# A minibinder's interface with PerR

The target was the bacterial transcriptional regulator PerR.

Target sequence: MTKKPDVDEVELARQILRAVGLRSTPARIAVLSALRKATKPQTHAELSDLLVPQGFDKATVFRNLTDLTDAELVSRTELGDHVWRFEIRDPEHDRSSHPHFVCVECGIVSCLEGISVPDEKVRKSHNISRVTEILVKGHCTVCEPSAGR

Starting binder sequence: SYRRMTGRELLDEIDRVYERFFAARAAGASPGELRAIVLEIRRIVEEAMVLYRDDPFKMDYAKFLANEAGERLAELERQ

All structures and effects on binding described here are a prediction model's estimates, presumably reasonable but not measured.

## Target Arg63 and the face of binder helix 3

The first variant combined Asp12Tyr and Phe64Ile. In the starting design, which served as the first template, binder Asp12 on helix 1 formed a salt bridge with target Arg63, and Phe64 on helix 3 lay against target His44, Lys58, Ala59 and Phe62. Per the model, the pair probably lowered affinity for the target. No reliable pose emerged. Losing either the charge pair or the broad aromatic ring could have been responsible.

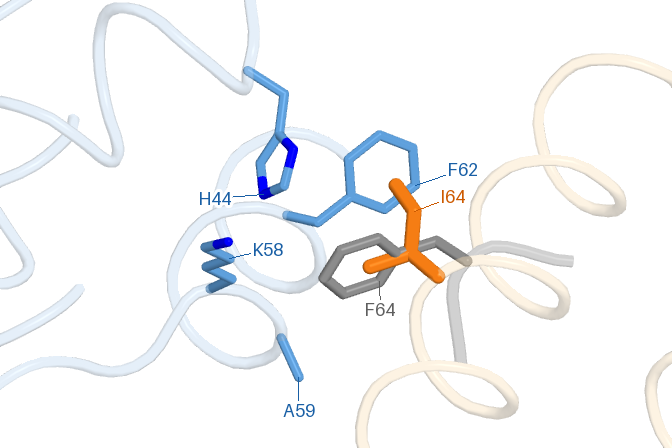
Phe64Ile is shown with the old side chain in gray, the new one in orange, and target His44, Lys58, Ala59 and Phe62 in blue. Only one of the repeated predictions is pictured each time, with dashes for its possible hydrogen bonds; the discussion ignores those that don't recur across predictions.

Phe57Leu altered a helix 3 residue that touched target Phe62, Thr66, Thr69, Arg76, Trp84 and Phe86. The change was predicted to help binding, and this variant became the template. Leucine kept all those partners except Phe62, and neighbouring binder Pro56 came to rest against target Trp84. The smaller hydrophobic side chain may have let this end of the helix settle more comfortably.

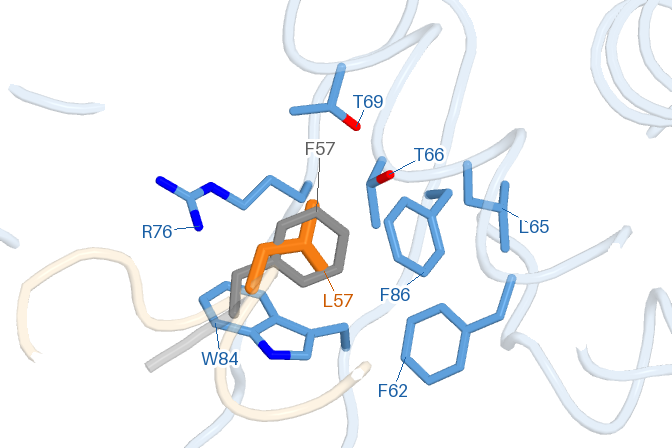
Phe57Leu is shown among target Phe62, Leu65, Thr66, Thr69, Arg76, Trp84 and Phe86.

Asp15Lys and Tyr61Ile came together. Binder Asp15 on helix 1 lay against target Arg63 in a salt bridge, while Tyr61 on helix 3 contacted target Phe62, Arg63 and Thr66. The modelling suggested that these mutations, versus the template, greatly loosened binding. The binder could not be placed with confidence. Lysine would plausibly repel the arginine, and isoleucine would cover less surface than tyrosine, but the two effects were not separated.

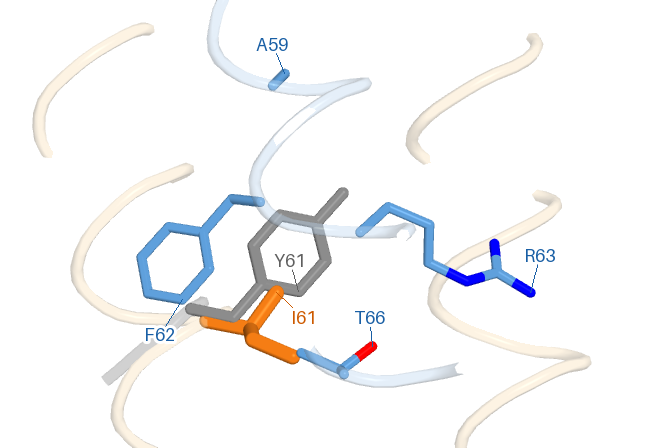
Tyr61Ile is laid onto the template's pose beside target Ala59, Phe62, Arg63 and Thr66.

Pro56Val replaced the helix 3 proline that leaned on target Trp84. Should this mutation be made, the model forecast, recognition of the target would deteriorate sharply. There was no trustworthy pose to inspect. One possibility is that valine, which branches close to the backbone, suited the beginning of the helix poorly.

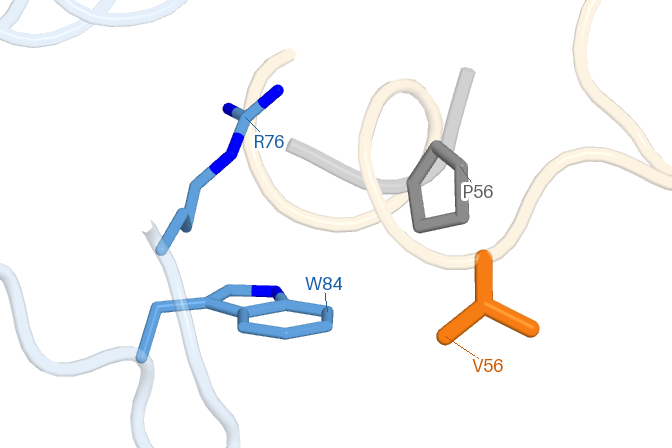
Pro56Val is shown with target Arg76 and Trp84.

## Binder helix 2

Val50Ile enlarged a helix 2 residue that had no lasting contact with the target. With this mutation, the modelled complex seemed about as tightly bound, and the template was retained. Isoleucine also stayed clear of the target. Elsewhere, binder Arg8 came near the like charge of target Arg63, with no evident net cost.

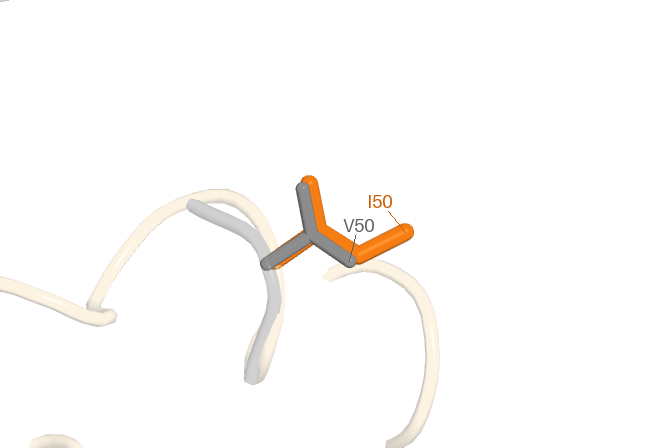
Val50Ile is shown with no target residue near enough to draw.

Leu51Lys changed the next residue, which likewise made no regular contact with PerR. Per the model, it probably boosted affinity by a large margin, and the variant became the template, now carrying Phe57Leu and Leu51Lys. Lysine found no steady target partner either, so the contacts did not explain the gain. It may have favored the binder's own fold or charge balance.

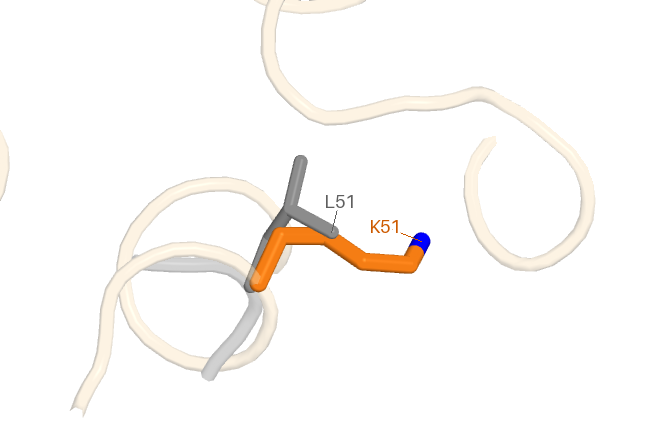
Leu51Lys is shown without target residues, none being close enough.

## Along helix 3 and away from the contact face

Phe64Leu exchanged the binder ring that met target His44, Lys58, Ala59 and Phe62 for a smaller aliphatic group. The change was predicted to hurt binding severely. Leucine held on to Ala59 and Phe62 but lost His44 and Lys58, while binder Tyr61 traded target Thr66 for Ala59. The reach and flat face of phenylalanine were probably needed to span this patch, a reading consistent with the earlier variant containing Phe64Ile.

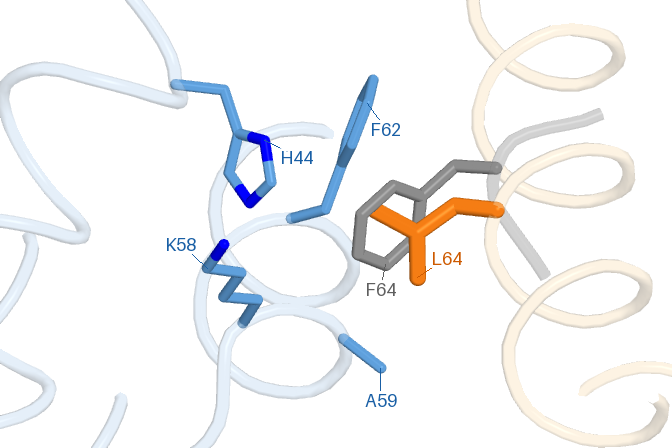
Phe64Leu is shown against target His44, Lys58, Ala59 and Phe62.

Pro56Glu returned to the binder proline beside target Trp84. The modelled complex suggested that this mutation, versus the template, left binding essentially unchanged, and it was not carried forward. Glutamate still rested on the tryptophan, so the proline ring was evidently dispensable. Unlike valine, glutamate is unbranched near the backbone and is often favored in a helix's first turn, which might account for the difference.

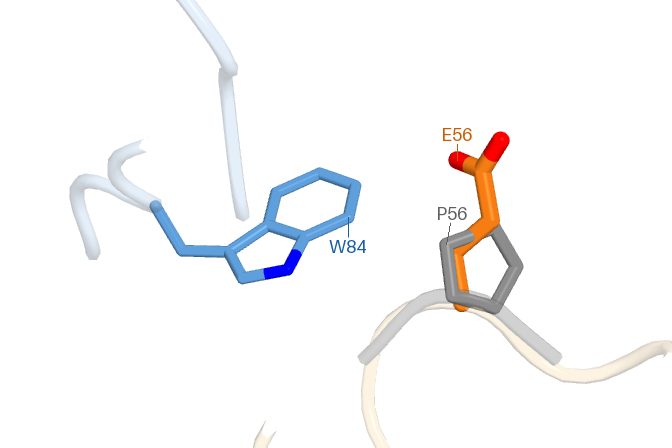
Pro56Glu is shown next to target Trp84.

Glu68Arg reversed the charge of a helix 3 residue that only grazed target Lys58 and Ala59. Should it be made, recognition of the target was expected to deteriorate markedly. The model found no convincing arrangement of the complex. A long cationic side chain near target Lys58 may have been repelled, since charges act on each other even without close packing.

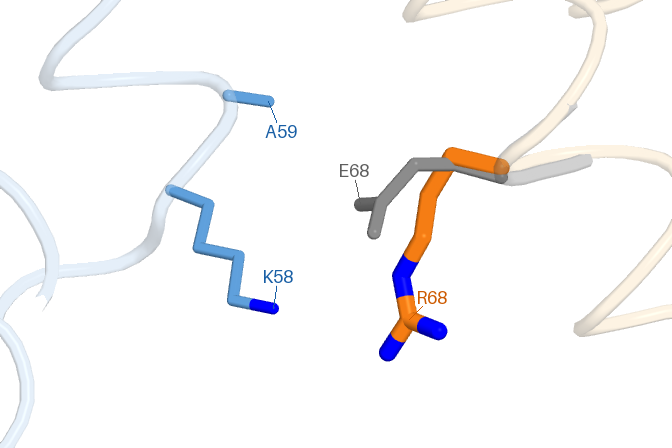
Glu68Arg is laid onto the template's pose near target Lys58 and Ala59.

Arg43Ala shortened a helix 2 side chain with no stable target contact. With this mutation, the predicted complex seemed about as tightly bound as before, and the template stood. Alanine was equally uninvolved, suggesting that neither length nor charge mattered much here.

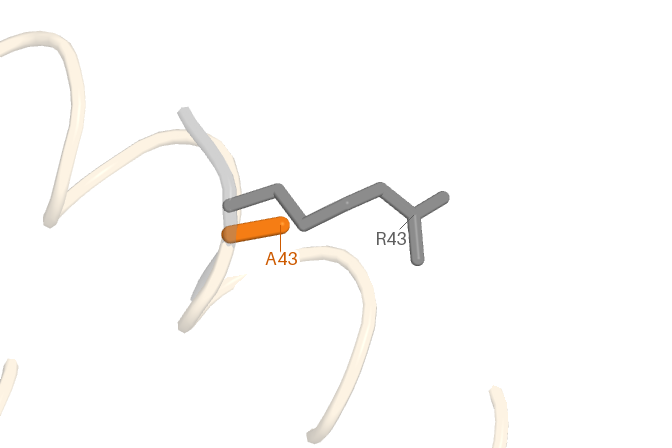
Arg43Ala is shown with no target residue in drawing range.

Leu57Met replaced the binder leucine nestled among target Thr66, Thr69, Arg76, Trp84 and Phe86. Per the model, it probably lowered affinity substantially. Methionine reached target Leu65 and lost Trp84, keeping the other partners. Since leucine outperformed both phenylalanine and methionine in the predictions, hydrophobicity alone seemed insufficient. A compact, branched shape probably fitted better than a large ring or a flexible chain.

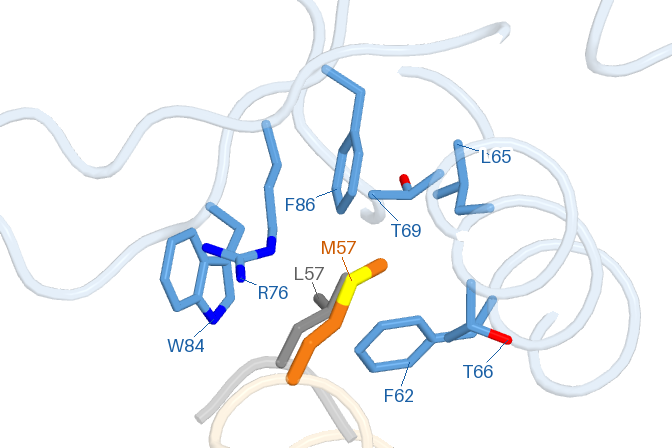
Leu57Met is shown among target Phe62, Leu65, Thr66, Thr69, Arg76, Trp84 and Phe86.

Ala62Leu and Asn67Arg enlarged two residues of binder helix 3, neither of which consistently touched the target. The double change was computed to be roughly neutral for binding and was not retained. Neither new side chain engaged PerR. Even the main contact helix apparently had room for variation away from its binding face.

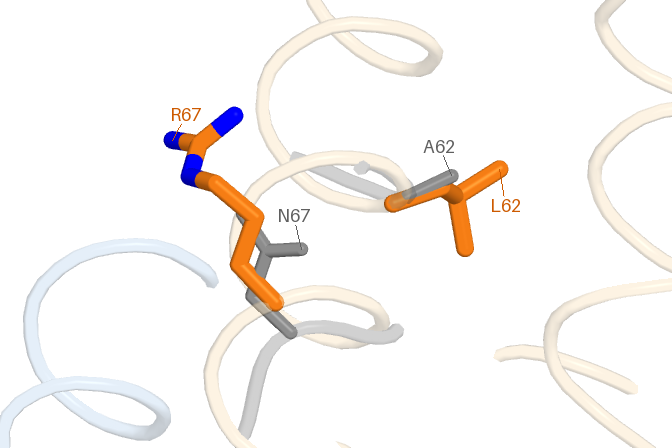
Ala62Leu and Asn67Arg are shown with no target residue close enough to include.

## Polar contacts and the binder's periphery

Asp12Glu lengthened by one methylene group a helix 1 acid that formed a salt bridge with target Arg63. The modelled complex suggested that this mutation, versus the template, loosened binding considerably. Glutamate merely brushed the arginine, and the salt bridge was gone. Because the charge was unchanged, the exact placement of the carboxylate was the likely issue.

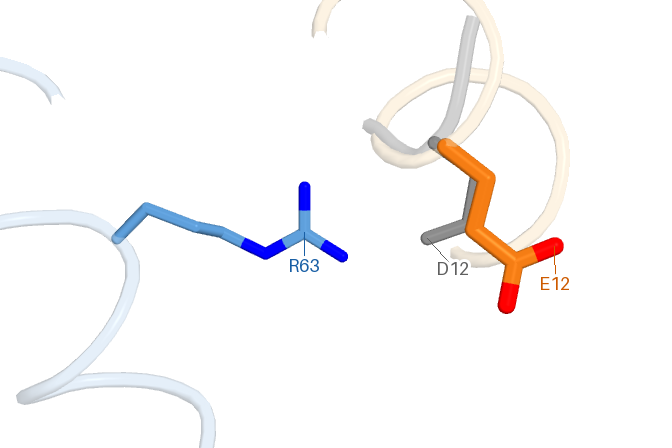
Asp12Glu is shown beside target Arg63.

Asp15Gln and Asp60Leu replaced two binder acids. Asp15 paired with target Arg63, while Asp60 on helix 3 lay against target Trp84 and formed a hydrogen bond with it. Should both mutations be made, the prediction ran, recognition of the target would deteriorate greatly. No dependable pose was obtained. Glutamine cannot form a salt bridge and a leucine side chain cannot accept a hydrogen bond, so either loss, or both, could have mattered.

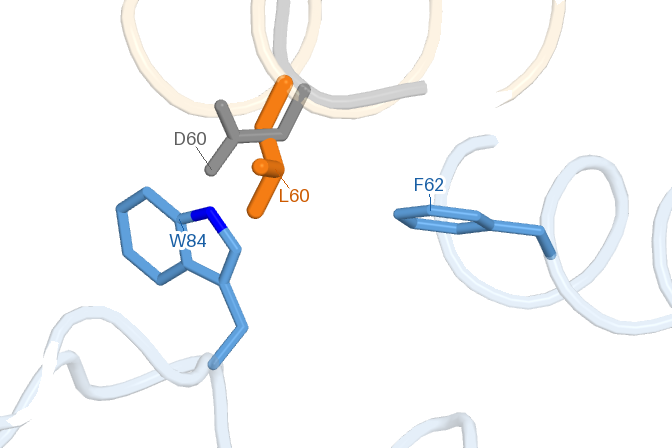
Asp60Leu is laid onto the template's pose with target Phe62 and Trp84.

Glu46Ala removed a helix 2 charge that had no persistent partner on the target. With this mutation, the computed complex seemed just about as tightly bound, and the template was kept. Alanine made no steady contact either, consistent with a position that contributed little to recognition.

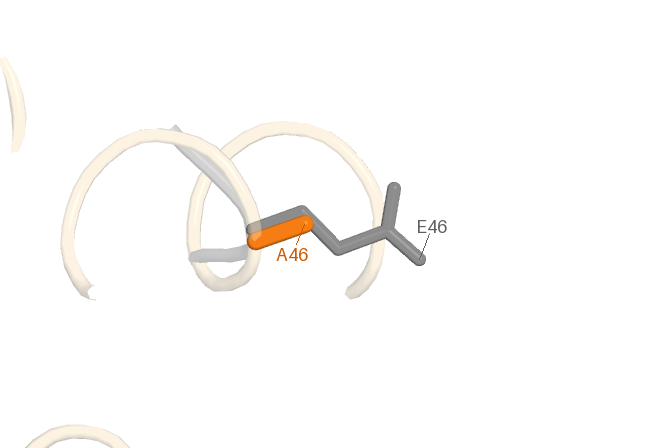
Glu46Ala is shown with no target residue near enough to appear.

Tyr18Arg on helix 1 was paired with Leu39Ala on helix 2. Neither old residue held a steady target contact in the template, although Tyr18 had touched target Ala59 in the starting design. Per the model, the pair probably boosted affinity, and both mutations were carried forward. Binder Arg18 formed a salt bridge with Asp57 in a target loop, while Ala39 remained out of contact. The new charge pair was the likelier explanation, but neither mutation was tested alone.

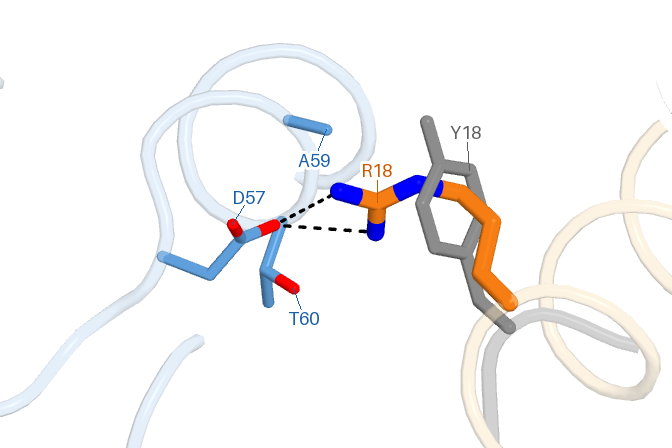
Tyr18Arg is shown with target Asp57, Ala59 and Thr60.

## The interface as a whole

The best design carried Tyr18Arg, Leu39Ala, Leu51Lys and Phe57Leu. It was predicted to bind far better than the starting design, and its interface was modelled with confidence.

Final binder sequence: SYRRMTGRELLDEIDRVRERFFAARAAGASPGELRAIVAEIRRIVEEAMVKYRDDPLKMDYAKFLANEAGERLAELERQ

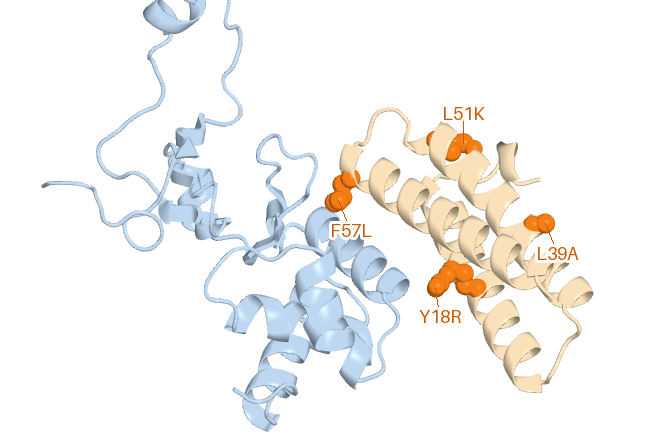
The whole final complex is shown with the target in pale blue, the binder in pale orange and the side chains that differ from the start as orange spheres.

On binder helix 1, the predictions favored precisely placed charges. Asp12 and Asp15 both formed salt bridges with target Arg63, which binder Leu11 also held through packing and a backbone hydrogen bond. Binder Arg18 paired with target Asp57, and binder Arg8 with target Asp67, despite lying near the like charge of Arg63.

On helix 3, they favored side chains matched in shape to the target surface: leucine at position 57 against the patch around target Thr69, Trp84 and Phe86, and phenylalanine at 64 spanning target His44, Lys58, Ala59 and Phe62. Binder Tyr61 covered target Phe62, Arg63 and Thr66, and binder Asp60 formed a hydrogen bond with target Trp84, though these two were changed only alongside other residues. Binder Lys58, never varied, paired with target Asp70. Position 56 accepted proline or glutamate. Away from the interface, lysine was strongly preferred to leucine at 51, while the substitutions tried at 43, 46, 50, 62 and 67 made little difference.

The predictions argued against lengthening Asp12, shrinking Phe64, or placing methionine at 57, valine at 56 or arginine at 68. Every variant that removed an aspartate facing target Arg63 also fared worse, so they favored keeping that acidic pair intact.